Student: The target is a SpoVG family protein from Eubacteriales, with this sequence: MATTVAARIDRLNNDDSKTKAYATLTINDAFAIHGVRLIQGKNGLFASMPSRTVTNEQGETEYVPFANPITKEASDAVRTCLVNAYNEAVEAQSEFNDMLNSDIEEVPDEEEPLTQSM

The starting binder is a nanobody: QVQLQESGGGLVQAGGSLRLSCAASGSISGIRYRGWYRQAPGKQRELLASITRSGVPFYADSVKDRFTISRDNAKNTVYLQINSLKPEDTAVYYCNSHRKIGRRRRREYWGQGTQVTVSS

Co-folded model of the target and the binder:
């Protein structure tokens, strides 16, 4: 049975940080993983799973995810859907900014008289 | 043809909250953006917030942190939660939808508006 994944961008970061977005993953239309981050790494964007830190016996901090993909296929699917969702969100933000600046020509619905559509 | 119907407006005291709703019907498959505007007497219409089909919200700086847009796709309804209301938020609030028809061209659809009045 193939694993399906979907991503929803909850918030874009508009600063200079490496965290570009916060997201929620849905696995098999049945489970949600909240608090996923899309991080700009040196080799491109990657998904950072929600995690906790623990201190090992050597006093070193270890990163322990609450959930993570365990196959290459799942890892690739998660990254792909997150990157795609991120790119769509960035385009939508650009369009919102265009609407704020009145850079979009708004055309009333041609099947409704203009006097009804404001 | 797209029909939009706003509801949830009314009179509220400063500091209060309201949840506005916008139900959509008709030929809504292809609508990419749903958003909220407001217009106070004597002022130009102001874009407040929008939400994508996939649920990504955007806010004008003037209302960031006080307003929250959300959607329920099963009901074809978009919500605007407006908190910490101030008298200057008094306006008619309009729901809006766009269908992209070109690079910088959109077909627009508007509701009739719902009045929000905030008393001091």
């Amino acid at each position: 049975m193939a694993t399906t994944v979907a991503a929803r961008i909850d918030r874009l970061n508009n600063d200079d940080s490496k965290t570009k977005a916060y997201a929620t993953l849905t696995i098999n239309d049945a489970f949600a993983i909240h608090g996923v981050r899309l991080i700009q790494g040196k080799n491109g964007l990657f998904a950072s799973m929600p995690s906790r830190t623990v201190t090992n016996e050597q006093g070193e901090t270890e990163y322990v995810p609450f959930a993570n993909p365990i196959t290459k296929e799942a890892s690739d699917a998660v990254r792909t859907c997150l990157v795609n969702a991120y790119n769509e969100a960035v385009e939508a933000q650009s369009e919102f900014n265009d609407m704020l600046n009145s850079d979009i020509e708004e055309v009333p619905d041609e099947e409704e008289p203009l006097t009804q559509s404001m | 043809q797209v029909q939009l119907q706003e509801s949830g407006g009314g009179l509220v005291q400063a500091g209060g909250s309201l949840r506005l709703s916008c139900a959509a019907s008709g030929s809504i498959s292809g609508i990419r953006y749903r958003g909220w505007y407001r217009q106070a007497p004597g002022k130009q219409r102001e874009l407040l917030a929008s939400i994508t089909r996939s649920g990504v919200p955007f806010y004008a700086d003037s209302v960031k942190d006080r307003f929250t847009i959300s959607r329920d796709n099963a009901k074809n309804t978009v919500y605007l939660q407006i908190n910490s209301l101030k008298p200057e938020d008094t306006a008619v609030y309009y729901c809006n939808s766009h269908r992209k028809i070109g690079r910088r061209r959109r077909r627009e659809y508007w509701g009739q508006g719902t009045q929000v009045t905030v008393s001091s």

Where do they meet?

Tutor: Numbering each chain sequentially, the binder's CDR2 lies against target strand residue I9 and a helix spanning E88 to L100. Binder Y33 and framework L47 also touch that helix, while CDR3 runs along an acidic target loop, roughly D103 to E111. All structures and outcomes here are computed rather than measured, with each effect resting on a structure prediction model's score for the interface. Each variant is compared with the template, meaning the best design so far.

Student: What does S50R do in the binder's CDR2?

Tutor: It is predicted to diminish binding. S50 rests against target F96, and with arginine the model cannot place the binder with confidence. A long, charged side chain probably suits this hydrophobic spot poorly, though there are no reliable new contacts to confirm it. Serine stays.

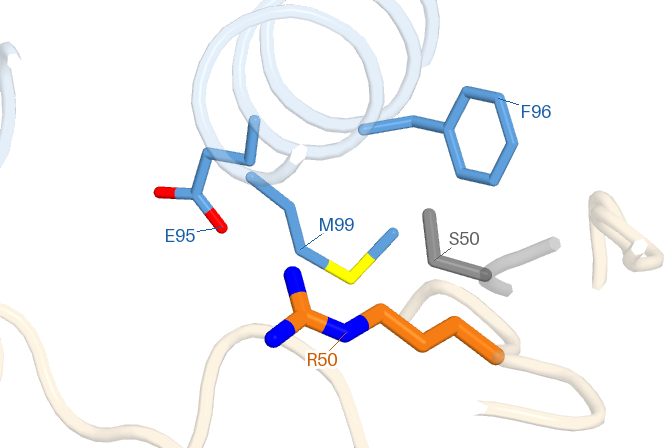
Binder edit S50R near target E95, F96 and M99, with the old side chain gray, the new one orange and target residues blue. In every panel, a dashed line is a polar contact in that particular model; a bond that most other predictions lack is treated as absent in the text.

Student: And V56T, also in CDR2?

Tutor: That variant is superior by the score and becomes the template. Valine lies against target I9 and A89. Threonine keeps both contacts and adds a hydrogen bond to the backbone of I9, while binder T52 and S54 pick up contacts with target E88. The likely advantage is a similar shape with a hydroxyl that can engage the strand.

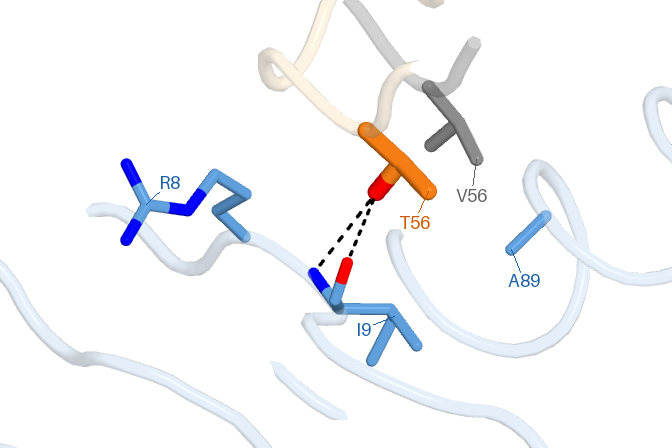
Binder edit V56T beside target R8, I9 and A89.

Student: What about S54D in the same loop?

Tutor: It is predicted to be harmless, but no help, so serine stays. S54 hydrogen-bonds to target E88, whereas aspartate loses that bonding and puts two negative charges close together. Meanwhile, binder K100 replaces R106 in a salt bridge with target E95. The contacts don't make clear why the repulsion costs so little.

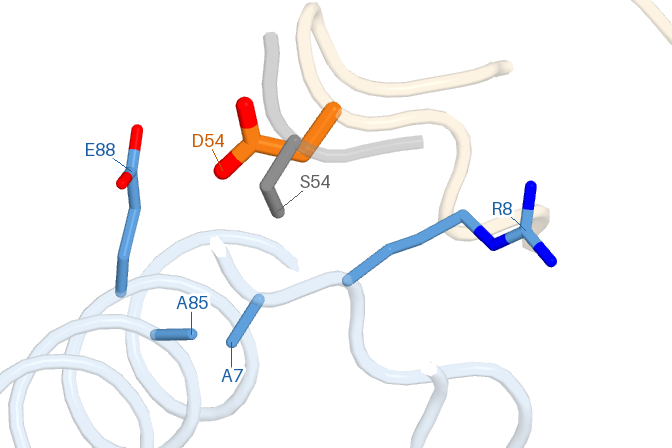
Binder edit S54D with target A7, R8, A85 and E88.

Student: Suppose G55P and F58I in CDR2 come together with R104G in CDR3.

Tutor: The variant is far less likely to bind, by the model, and is dropped. Proline leans on target R8, which glycine only grazes. Isoleucine touches target A92, Q93 and F96 as phenylalanine does, and position 104 has no stable partner either way. The binder shifts, and S54 loses its hydrogen bond to target E88. A stiffened CDR2 or the missing ring could be responsible, but no edit can be singled out.

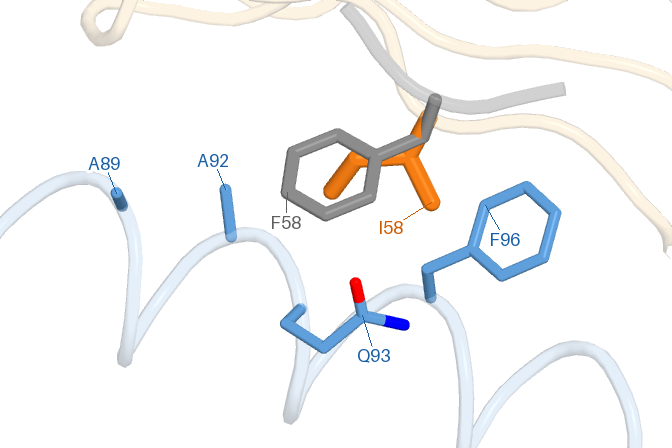
Binder edit F58I against target A89, A92, Q93 and F96.

Student: How does R32Y fare in CDR1?

Tutor: The score is about level, so the template stands. Arginine only brushes target E88 and E91, and tyrosine only brushes E95. Neither seems engaged enough for the exchange to matter.

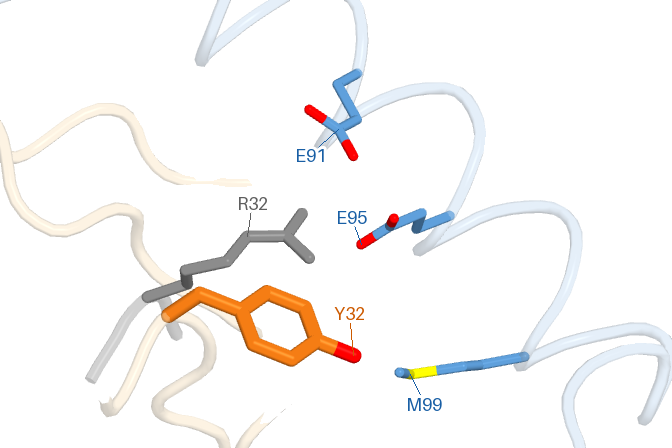
Binder edit R32Y near target E91, E95 and M99.

Student: What if CDR3 takes R104F?

Tutor: Predicted binding hardly moves, and the edit is not kept. Arginine has no consistent contact in this template, and phenylalanine just skims target E105. A hydrophobic ring presumably gains little with nothing to bury itself against.

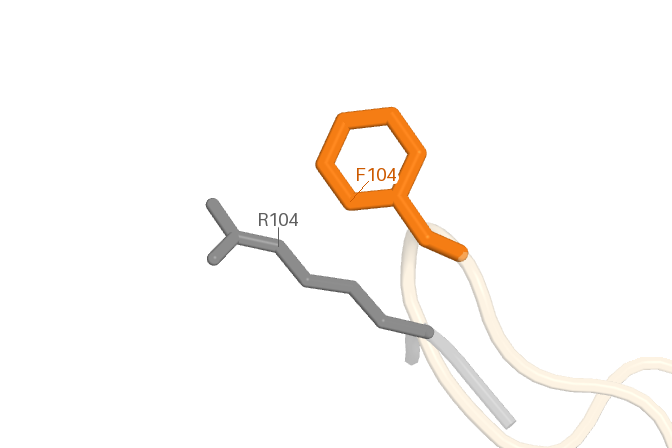
Binder edit R104F, with the old binder laid onto the new pose and no target residue close enough to draw.

Student: Back in CDR2, what comes of T56M?

Tutor: The model predicts that it is harmful. Methionine retains target I9 and A89 and reaches R11 and L12 too, but it cannot make threonine's hydrogen bond to the I9 backbone. The bond from binder S54 to target E88 also goes. Together with the valine comparison, this suggests that the hydroxyl is worth more than extra hydrophobic reach, and threonine stays.

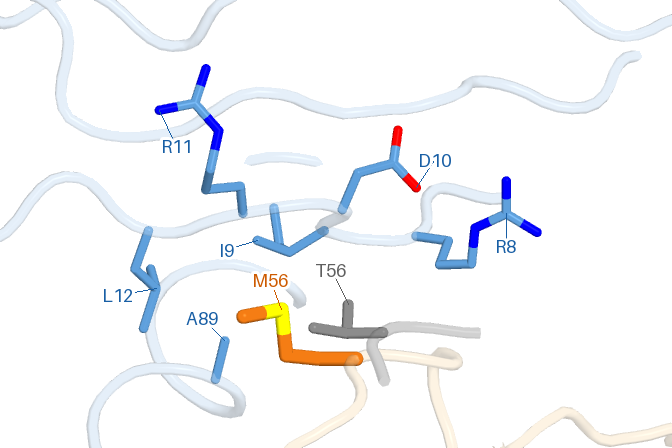
Binder edit T56M among target R8, I9, D10, R11, L12 and A89.

Student: And T52R, facing the helix from CDR2?

Tutor: It is predicted to diminish binding sharply. Threonine sits against target E88, while arginine touches A92 instead and forms a salt bridge with E95. That looks attractive, so the contacts alone don't explain the drop. Perhaps arginine is too long, or too costly to shield from water, where the loop meets the helix. The template is unchanged.

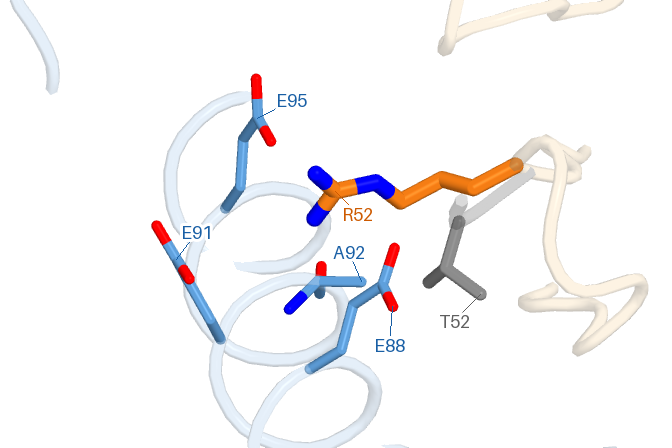
Binder edit T52R with target E88, E91, A92 and E95.

Student: What happens with E108Q in CDR3?

Tutor: This one is more likely to bind, by the model, and is the new template. The glutamate has no lasting contact in the preceding template, whereas glutamine settles against target E106. Binder H98 also gains a hydrogen bond to target E95, R105 meets target V107, and R106 forms a salt bridge with target D98. Removing a negative charge plausibly lets CDR3 lie more comfortably along this acidic surface.

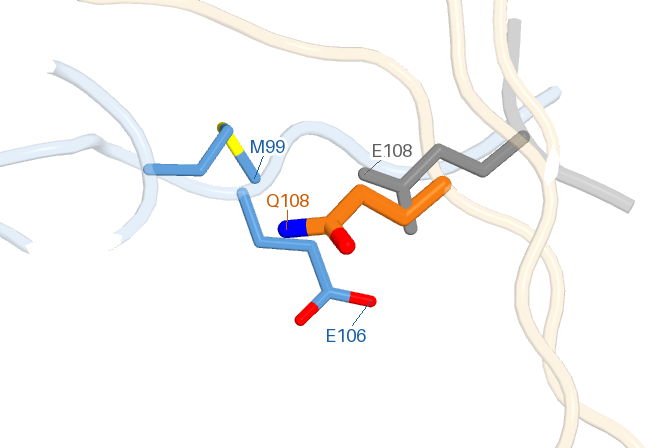
Binder edit E108Q near target M99 and E106.

Student: How about R105Q nearby?

Tutor: It makes no real difference to the score, so arginine remains. Both side chains lie against target E105 and V107. That contact apparently needs no positive charge.

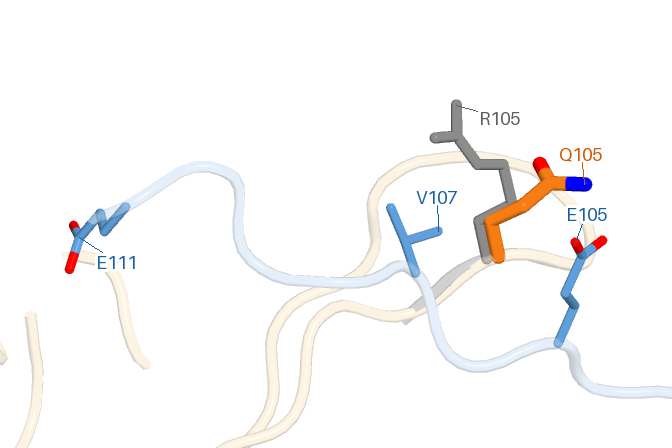
Binder edit R105Q beside target E105, V107 and E111.

Student: Returning to binder position 50, what does S50L do?

Tutor: Leucine is predicted to be harmless, without earning a place in the template. It keeps serine's contact with target F96 and adds M99. Elsewhere, polar contacts are traded: binder Y33 and K100 gain some, while H98, R106 and Y109 lose some. Since leucine fits, arginine's trouble here probably comes from its charge or greater length.

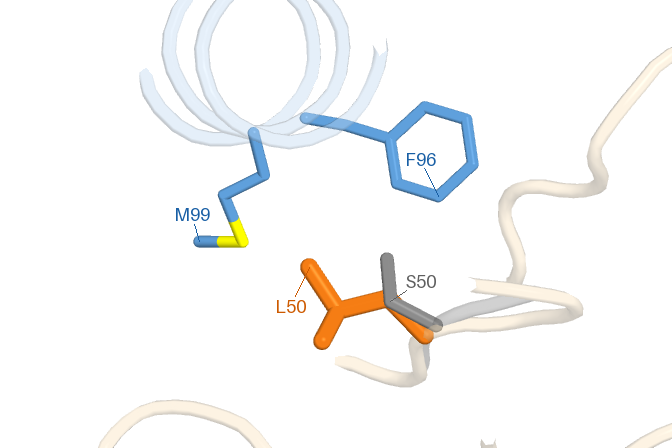
Binder edit S50L against target F96 and M99.

Student: And R32K in CDR1?

Tutor: The variant is about as likely to bind, by the model, and is not adopted. In the current template, R32 forms a salt bridge with target E91, and lysine preserves it. Either positive group seems to serve.

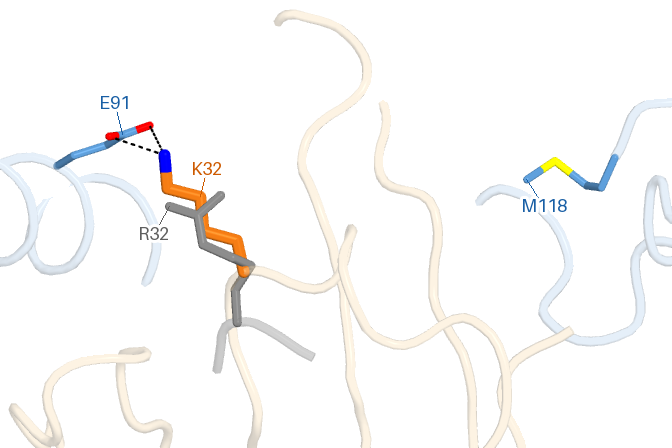
Binder edit R32K with target E91 and M118.

Student: What about I101V in CDR3?

Tutor: Its predicted effect is neutral, so the template keeps isoleucine. Both residues touch target V107, which suggests that isoleucine's extra carbon contributes little.

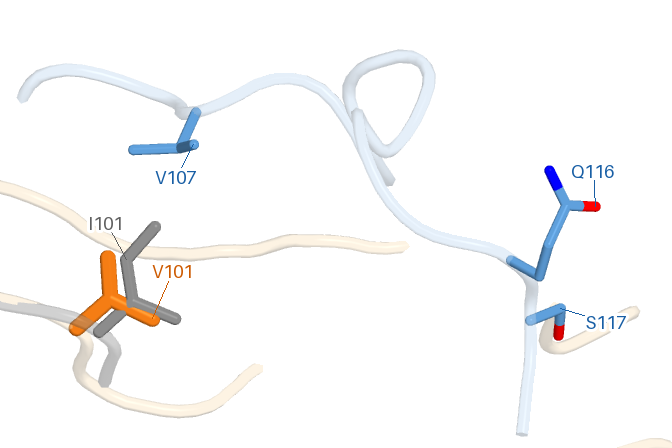
Binder edit I101V near target V107, Q116 and S117.

Student: What if Y33R in CDR1 is combined with R107Q and Y109S in CDR3?

Tutor: The combination is inferior by the score and is set aside. Like tyrosine, R33 touches target A92, and it adds a hydrogen bond to that backbone and a salt bridge with E95. Binder Q107 and S109 still touch target D109, but lose their predecessors' hydrogen bonds to the P108 backbone and to D109, respectively. The contacts that binder H98, R105 and R106 gained with E108Q vanish too. Those losses may outweigh the gains, though the blame cannot be divided among the edits.

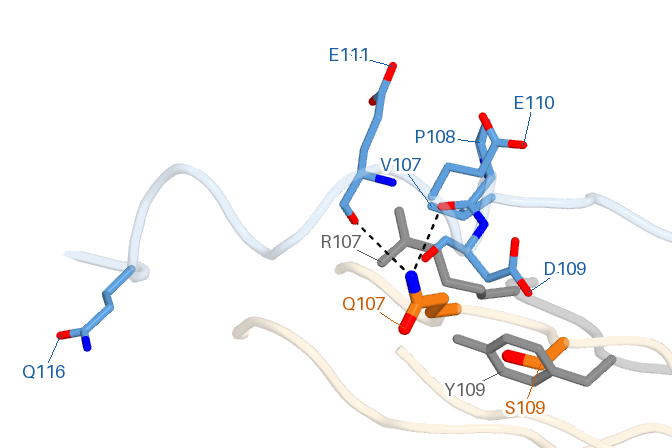
Binder edits R107Q and Y109S along target V107, P108, D109, E110, E111 and Q116.

Student: What does F58V do in CDR2?

Tutor: By the model, it makes binding less likely. Phenylalanine spans target A89, A92, Q93 and F96. Valine no longer reaches A89, and binder T56 loses both its packing and its hydrogen bond with target I9. The ring seems to cover the helix while holding its neighbor against the strand, and it stays.

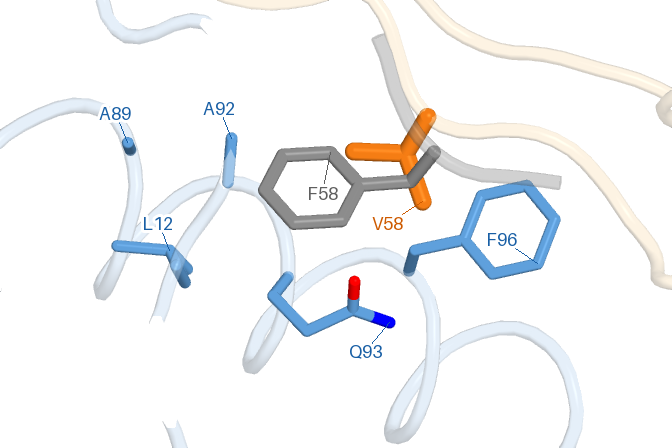
Binder edit F58V with target L12, A89, A92, Q93 and F96.

Student: And T52I and P57A in CDR2, together with I101V?

Tutor: These are predicted to boost binding, and all three enter the template. I52 gives up threonine's hydrogen bond to target E88 but packs against both E88 and A92. A57 loses proline's faint touch on target I9, and V101 still meets target V107. Binder R104 gains contact with target D103, while S54 loses its bond to target E88. Since I101V alone is neutral, the CDR2 edits are the likelier source, through better packing or a freer backbone, but their effects cannot be separated.

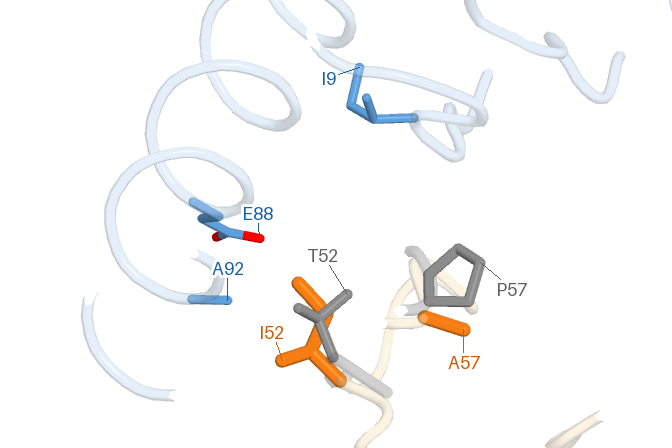
Binder edits T52I and P57A near target I9, E88 and A92.

Student: Which design is best overall?

Tutor: The one carrying T52I, V56T, P57A, I101V and E108Q. It is far superior to the start by the score, and its predicted interface is confident. Its sequence is: QVQLQESGGGLVQAGGSLRLSCAASGSISGIRYRGWYRQAPGKQRELLASIIRSGTAFYADSVKDRFTISRDNAKNTVYLQINSLKPEDTAVYYCNSHRKVGRRRRRQYWGQGTQVTVSS

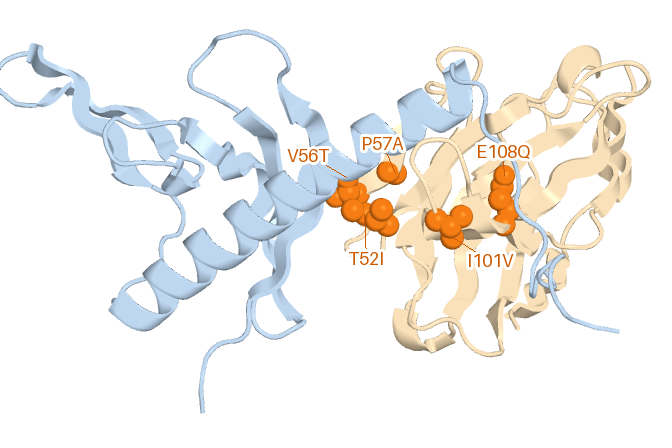
The whole final complex, with the target pale blue, the binder pale orange and side chains that differ from the start as orange spheres.

Student: So what does this target want from a binder?

Tutor: The predictions favor largely uncharged coverage of the helix. Binder L47 lies on target F96, M99 and L100, a large ring at 58 spans A89 to F96, and Y33 and I52 meet A92. Position 50 accepts serine or leucine. At 56, the preference is for threonine, whose small, polar side chain can bond to the backbone of target I9.

For the acidic surface, the modelled interface uses binder R106 to bridge target E95 and D98 and pair backbone to backbone with the loop, though no variant tests that residue. Binder H98 and Y109 add hydrogen bonds, and neutral glutamine is favored over glutamate at 108. Positions 32, 54, 101, 104 and 105 tolerate the single edits tried.

The predictions argue against arginine at 50 or 52, methionine at 56 and shrinking F58 to valine. Even on so acidic a target, they favor easing repulsion and fitting the helix over adding positive charge wherever a salt bridge looks possible.